Designing a minibinder against LolD

The site on LolD poses a problem of mixed chemistry. Leucines, a proline and a phenylalanine offer greasy surface to cover, but aspartates and arginines lie among them, and burying a charge without a partner is costly. LolD, here from Pseudomonadota, is the ATP-binding protein of the lipoprotein-releasing system.

Target sequence: MSDAGLVLDLAGTTRQLGDAAAGFRLEVPAFRVARGECVALTGPSGCGKSTMLDLLGLVLRPDRADVFRLTFGEGETIDVAALWAGGQRDALAAVRAAHIGYVLQTGGLLPFLTARDNIMLSRALLGIADGDGLIEHLVAALRIGHLMTKKPQALSIGERQRVAIARALAHRPPLLLADEPTAALDPEQAVRVMEMMLALVRAMRLTAIIVSHDWDLVRSLGLREVKAVPLPAAEGAATRFAC

Starting binder: MTRKERAEELREIYDELAEELKDYADDEDFQEAVEEADELIELAEEDEDVNVAMVEILIELMVLYFKKERKKR

This is the structural model for those sequences.
Amino acid sequence: MSDAGLVLDLAGTTRQLGDAAAGFRLEVPAFRVARGECVALTGPSGCGKSTMLDLLGLVLRPDRADVFRLTFGEGETIDVAALWAGGQRDALAAVRAAHIGYVLQTGGLLPFLTARDNIMLSRALLGIADGDGLIEHLVAALRIGHLMTKKPQALSIGERQRVAIARALAHRPPLLLADEPTAALDPEQAVRVMEMMLALVRAMRLTAIIVSHDWDLVRSLGLREVKAVPLPAAEGAATRFAC
Amino acid sequence: MTRKERAEELREIYDELAEELKDYADDEDFQEAVEEADELIELAEEDEDVNVAMVEILIELMVLYFKKERKKR
């Protein structure tokens, strides 16, 4: 077993949602993802994929986490379990803003900002200057140059997703989390948008976790798959993710 | 944490940040952001298909925009 180059390292991590009669329990005994890996979380609707992303995105506190570490660059390790235990909400928000890019199922663009301002938001918040060529590359790769002055209400759903992908990547996060990024698109557009996103992830050498229902698409793109494993439960439901 | 408990936590976070941003009460974009945040929290409380964590991320982005970008104006 090697942990050289890990970005995500979780062990003994659990979370219970809901009350005992209708609850859901998530178990993550080990979840290790190396720098540069692109992993798909798969399973049927309601199996806990979104709950898993919520843990990984630092928005859901685990009930228990023996290990929950994010490692970015040389020597920078963030002990997420310790941040949650200490109630350090501002520190968790800073990690999300600096090191994680999110692609939301419905785009999630801020409605009062143009596409350009949505894309540039994280750079502005982090004080990252333009001029490194990344924004131009994203705009070209996602074919969104003609959209940049428009607000989200003037964009199709496919256009919103491409702008959202640009926003998620604009601050060069080492970790990308995508929740059903193409689920609202027709099948032909879903393939194209997923291919655009993955090409960028690979070119930027990012680590990515993608939730998807679309088994055939995930397999055709060669993603490492981590399947939800249902667990026996006296009441409610339980699921394990491990890799 | 239940959906309702998570939405209540979002309201607490939002209320703390709204107090910090009260100088923007007359700003039209801020008013639109407040309305959007209220709608998202209500939706997260009531619709099982809405991921509460995604609503939190959107609210966080809105708040950070006003705290850091709008203050520069």
């Amino acid at each position: 077993m090697s942990d050289a180059g890990l970005v995500l390292d979780l062990a003994g991590t659990t979370r219970q949602l809901g009350d005992a009669a209708a609850g859901f329990r998530l178990e993550v005994p080990a979840f290790r993802v190396a720098r540069g890996e692109c992993v798909a979380l798969t399973g049927p609707s309601g199996c806990g994929k979104s709950t898993m992303l919520d843990l990984l995105g630092l928005v859901l506190r685990p009930d228990r986490a023996d290990v929950f570490r994010l490692t970015f660059g040389e020597g920078e390790t963030i002990d997420v379990a310790a941040l949650w235990a200490g109630g350090q909400r501002d520190a968790l928000a800073a990690v999300r803003a600096a090191h994680i890019g999110y692609v939301l199922q419905t785009g999630g663009l801020l409605p009062f900002l143009t596409a350009r301002d949505n894309i540039m938001l994280s750079r502005a918040l982090l004080g990252i200057a333009d001029g490194d060529g990344l924004i131009e590359h994203l705009v070209a790769a996602l074919r969104i140059g003609h959209l940049m002055t428009k607000k989200p209400q003037a964009l199709s759903i496919g256009e919103r997703q491409r702008v959202a992908i640009a926003r998620a990547l604009a601050h060069r996060p080492p970790l990308l989390l995508a929740d059903e990024p193409t689920a609202a698109l027709d099948p032909e557009q879903a393939v194209r948008v997923m291919e655009m996103m993955l090409a960028l992830v690979r070119a930027m050498r990012l680590t990515a976790i993608i939730v998807s229902h679309d088994w055939d698409l995930v397999r055709s793109l060669g993603l490492r798959e981590v399947k939800a494993v249902p667990l026996p439960a006296a009441e409610g439901a339980a699921t394990r993710f491990a890799c | 944490m239940t959906r309702k408990e998570r939405a209540e936590e979002l309201r607490e976070i939002y209320d703390e940040l709204a107090e910090e941003l009260k100088d923007y009460a007359d700003d039209e974009d801020f008013q639109e952001a407040v309305e959007e945040a209220d709608e998202l929290i209500e939706l997260a409380e009531e619709d099982e298909d809405v991921n509460v964590a995604m609503v939190e991320i959107l609210i966080e982005l809105m708040v950070l925009y006003f705290k850091k970008e709008r203050k520069k104006r």

The binder has 73 residues and three helices, with the third supplying most of the contacts. Every structure and binding effect here is computed, and none is measured. Each mutant is made from, and compared with, the best design so far, called the incumbent.

Problem: What does N51A do in the loop before the binder's third helix?

Solution: It is predicted to be deleterious. Asn51 hydrogen-bonds to target Asp54, which an alanine side chain cannot do, and the mutant has no reliable modelled placement. The bond may help position this early design.

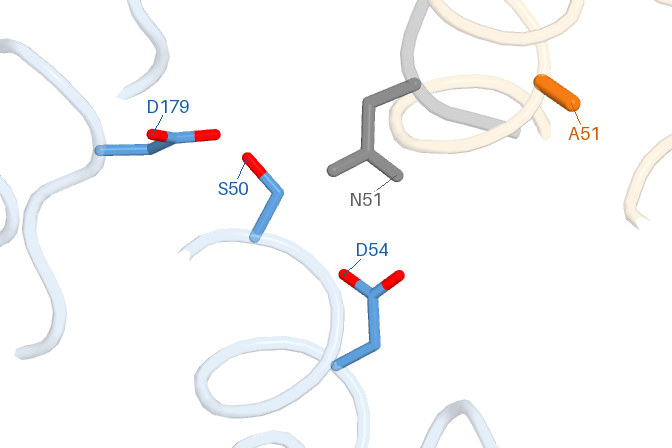
N51A is overlaid on the incumbent's pose near target Ser50, Asp54 and Asp179, with the old side chain gray, the new one orange and target residues blue. Here and below, any dashes link polar atoms that lie close in one sampled model; the description keeps to bonds found in a majority of the models.

Problem: How does D29V+E60S+K68F fare?

Solution: The combination is computed to be unfavorable, and its docking is uncertain. In the incumbent, Asp29 touches target Phe112, Lys68 touches target Leu125, and Glu60 forms a salt bridge with target Arg96. Losing that bridge is a plausible cause, but the three substitutions cannot be judged separately.

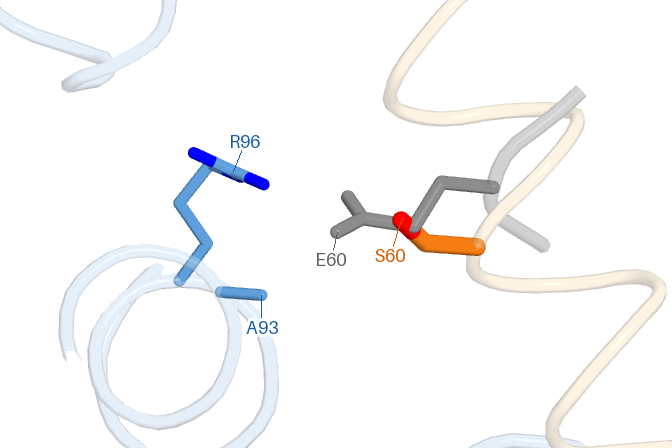
E60S is shown with target Ala93 and Arg96.

Problem: What follows from M62V in the third helix?

Solution: The prediction is that it is damaging. Met62 lies against target Leu110 and Phe112, whereas the mutant settles into no dependable pose. Valine is shorter and less suited to helices, so it may fail to fill the same space.

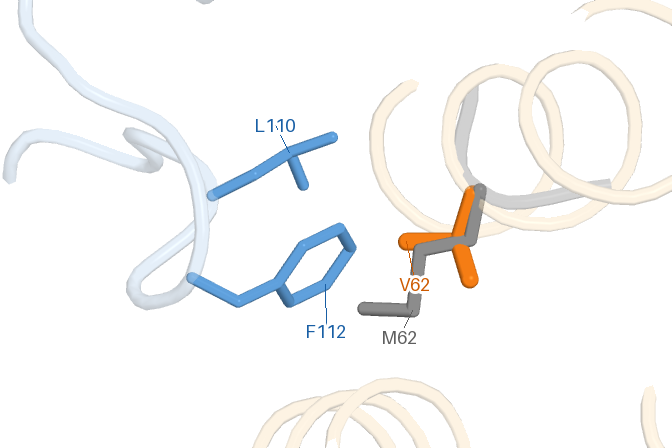
M62V is shown beside target Leu110 and Phe112.

Problem: What is the effect of E36M in the second helix?

Solution: It is predicted to be neutral. Glu36 rests against target Pro111, and methionine keeps that contact while also reaching target Gly108. The charge appears dispensable, but the added contact brings no clear gain, so Glu36 stays.

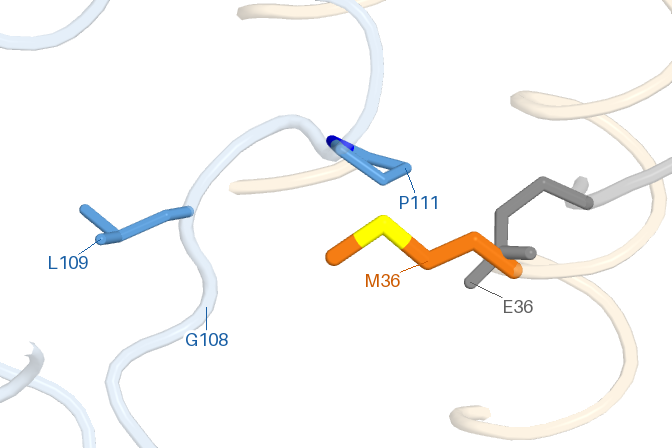
E36M is shown with target Gly108, Leu109 and Pro111.

Problem: What happens when E60K reverses a charge?

Solution: This substitution is predicted to be deleterious, with no trustworthy complex emerging. Glu60 touches target Ala93 and pairs with target Arg96. Lysine would replace that attraction with repulsion, a likely reason for the result.

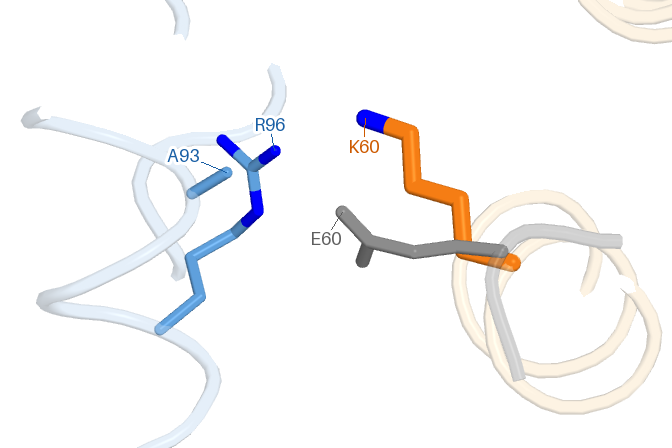
E60K is shown near target Ala93 and Arg96.

Problem: How does an aromatic ring do at the same position, in E60Y?

Solution: Tyrosine is computed to be unfavorable, and the binder's placement is unresolved. It cannot form the salt bridge to target Arg96. Serine, lysine and tyrosine all lack glutamate's negative charge, which suggests that the charge matters here.

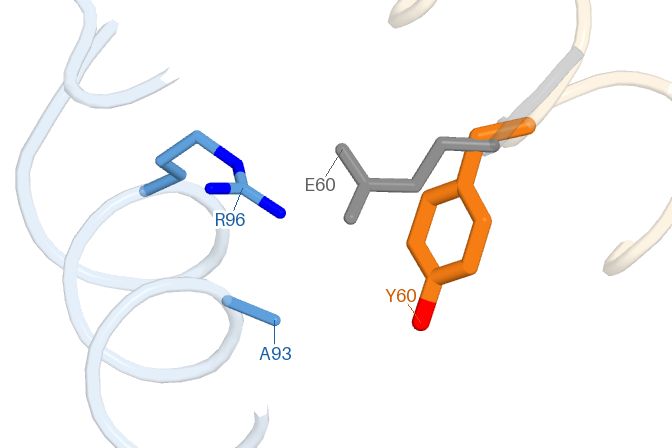
E60Y is shown with target Ala93 and Arg96.

Problem: What does M62A do?

Solution: Alanine is predicted to be damaging and leaves the binding mode uncertain. It suits a helix well, so helix preference alone is unlikely to explain both results at this position. More probably, alanine and valine both lack the reach of Met62 toward target Leu110 and Phe112.

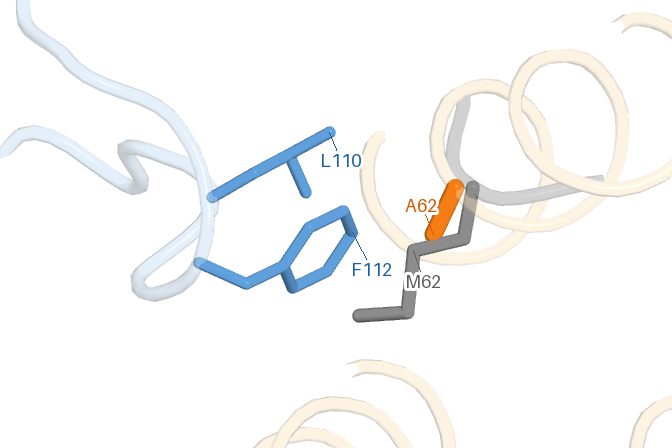
M62A is shown next to target Leu110 and Phe112.

Problem: What comes of E16Q+A33E+L64M?

Solution: Together they are predicted to be deleterious, and no convincing pose results. Glu16 had a salt bridge to target Arg89, Ala33 sat against target Phe112, and Leu64 met target Leu125. Neutralizing the bridge or crowding the ring with a carboxylate could each hurt, but no substitution is isolated.

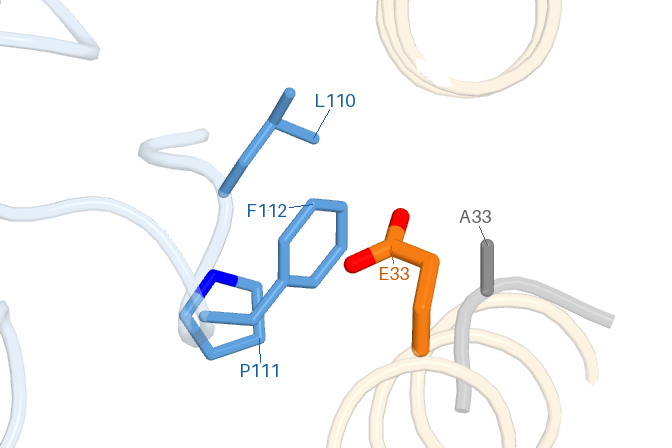
A33E is shown with target Leu110, Pro111 and Phe112.

Problem: How does the third helix respond to L61A?

Solution: The change is computed to be unfavorable. Leu61 makes a nonpolar contact with target Leu121, while the mutant cannot be placed with confidence. Trimming it to a methyl group probably leaves a gap in the interface.

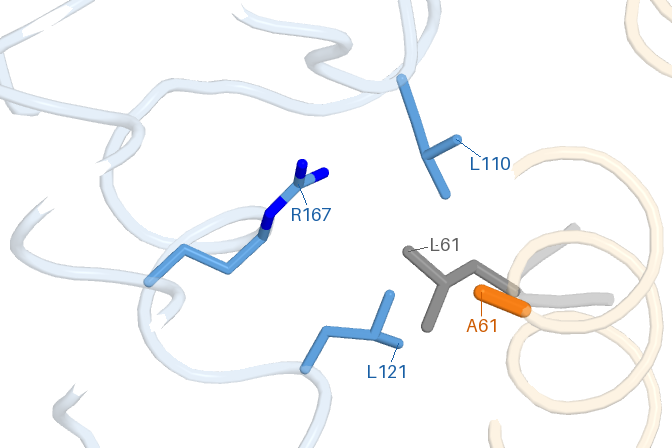
L61A is overlaid on the incumbent's pose with target Leu110, Leu121 and Arg167.

Problem: What does E36D, which keeps the charge, do?

Solution: It is predicted to be damaging, and the docking becomes doubtful. Glutamate and methionine both reach target Pro111, whereas aspartate is shorter and a poorer helix former. Length or helix stability therefore seems more important here than charge.

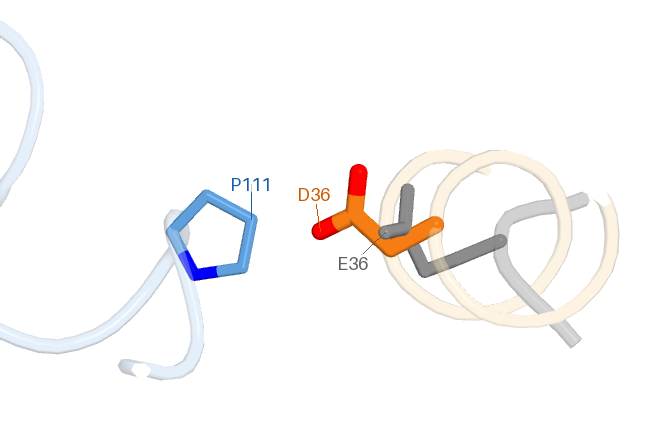
E36D is shown beside target Pro111.

Problem: What is the result of L58F in the third helix?

Solution: It is predicted to be beneficial, and the mutant becomes the incumbent. Leu58 touched target Leu104 and Gly108, while Phe58 lies against Gly108, Leu110 and Pro111. The broad ring seems to cover this nonpolar loop better. That comes despite losses elsewhere: binder Glu36, Ala53 and Met54 part from target Pro111, Asp54 and Asp179, respectively.

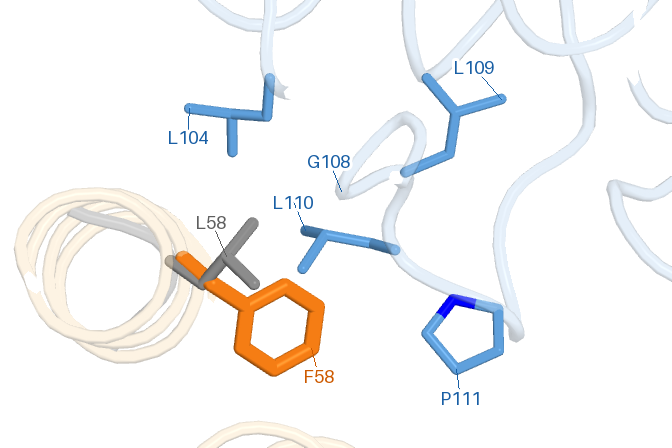
L58F is shown with target Leu104, Gly108, Leu109, Leu110 and Pro111.

Problem: What does A53M do near the start of that helix?

Solution: Methionine is predicted to be advantageous and is carried forward. Ala53 touched only target Val59. Met53 adds target Leu53 and Tyr102, and its backbone hydrogen-bonds to target Asp54. The flexible side chain probably fills nonpolar space that alanine left empty. Farther along, binder Lys68 gains a contact with target Ala124.

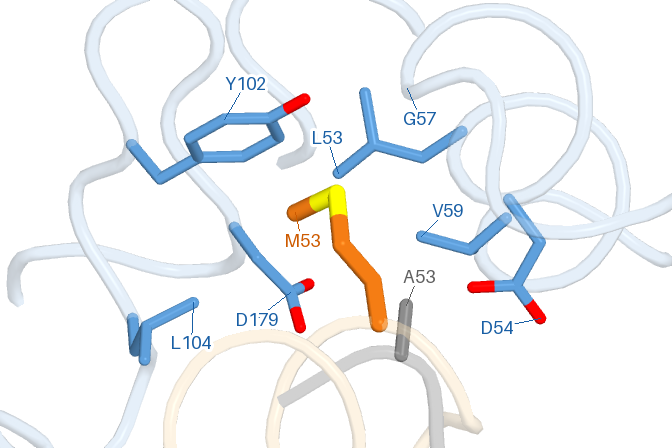
A53M is shown among target residues including Leu53, Asp54, Val59 and Tyr102.

Problem: How does N51G+M54D+V63R compare?

Solution: The trio is computed to be favorable and becomes the incumbent. Asn51, which by now touched target Ser50 and hydrogen-bonded to target Asp179, gives way to a glycine that only grazes target Ser50 and Asp54. Binder Met54 lay against target Leu104 and Thr106. Its replacement, aspartate, hydrogen-bonds to the backbone of target Gln105 but sits against the like charge of target Asp179. Position 63 has no persistent target contact before or after.

Nearby, binder Leu40 meets target Thr106, and the backbones of binder Glu48 and Asp49 hydrogen-bond to target Ser50 and Gln105, respectively. Binder Met53 loses target Val59. Glycine may let the loop settle into new bonds that make Asn51 unnecessary, though no single substitution can take the credit.

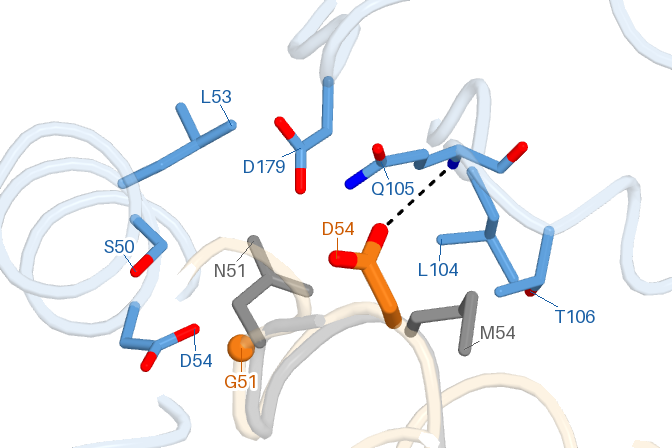
M54D and N51G are shown with target residues including Ser50, Asp54, Gln105, Thr106 and Asp179.

Problem: What happens when E56Q removes a charge?

Solution: It is predicted to be tolerated, without a clear gain, so Glu56 stays. Both side chains lean on target Val59, suggesting that this contact depends on their similar shape more than on charge.

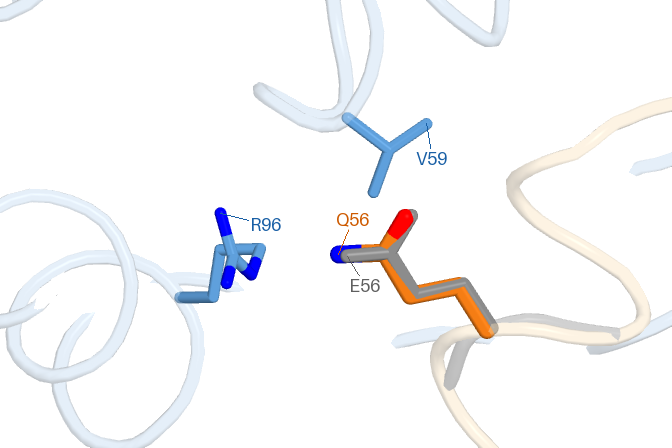
E56Q is shown with target Val59 and Arg96.

Problem: What does V52M+L64R do at opposite ends of the third helix?

Solution: The pair is predicted to be beneficial, and both substitutions are kept. Met52 retains the backbone hydrogen bond that Val52 made to target Asp54, and now rests on that residue instead of target Val59. Arg64 touches target Leu125 as Leu64 did, presumably through its hydrocarbon stem, while binder Lys68 loses target Ala124. These contacts do not explain the gain or show which substitution supplies it.

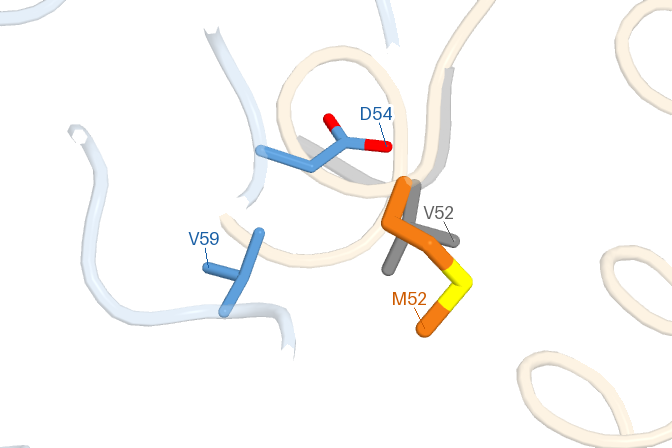
V52M is shown near target Asp54 and Val59.

Problem: What is the effect of a larger ring, in F66W?

Solution: Tryptophan is predicted to be neutral, and Phe66 stays. Either ring contacts target Phe112, but in the mutant binder Tyr65 loses target Leu110 and Leu121. The extra bulk appears to buy nothing overall.

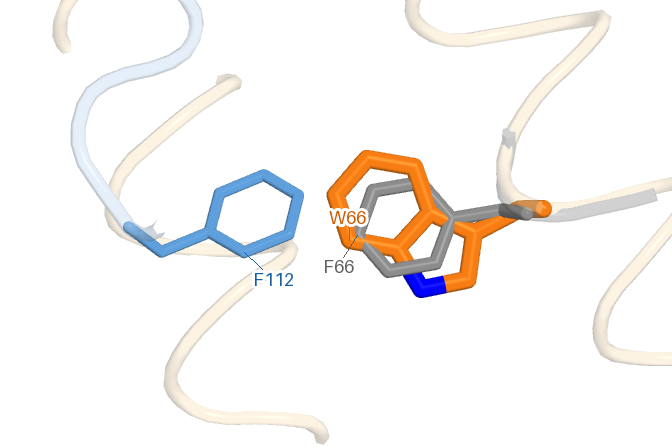
F66W is shown beside target Phe112.

The best design overall carries N51G+V52M+A53M+M54D+L58F+V63R+L64R. It is predicted to be far better than the start, with a confidently modelled interface.

Final binder: MTRKERAEELREIYDELAEELKDYADDEDFQEAVEEADELIELAEEDEDVGMMDVEIFIELMRRYFKKERKKR

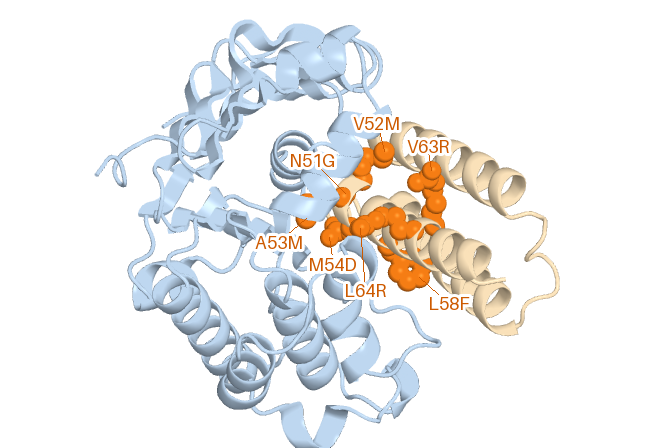
The whole final complex is shown with the target pale blue, the binder pale orange and the side chains that differ from the start as orange spheres.

What the predictions favor for this target is a third helix lined with substantial nonpolar side chains. A long one at binder position 53 reaches target Leu53, Tyr102 and Leu177, with Ile57 alongside on Tyr102 and Leu104. An aromatic ring at 58 covers target Gly108, Leu110 and Pro111, and Leu61 meets target Leu121. The rings of binder Tyr65 and Phe66 flank target Phe112. Methionine is preferred over smaller residues at 62, although it is not among the final model's contacts.

Around that core, the predictions favor glutamate at binder position 60 for target Arg96. The final model also pairs binder Glu5 and Glu16 with target Arg15 and Arg89, though neither is tested alone. Binder Asp49 and Asp54 hydrogen-bond to the target's Gln105 region, and the backbones of Met52 and Met53 bond to target Asp54. Gly51, binder Asp54 and Arg63 are supported only as a group, as are Met52 and Arg64.

The computed results argue against shrinking positions 61 or 62, giving up the acid at 60, putting aspartate at 36, or replacing Asn51 with alanine in the starting loop. Methionine at 36, glutamine at 56 and tryptophan at 66 are predicted to be tolerated but offer no clear advantage.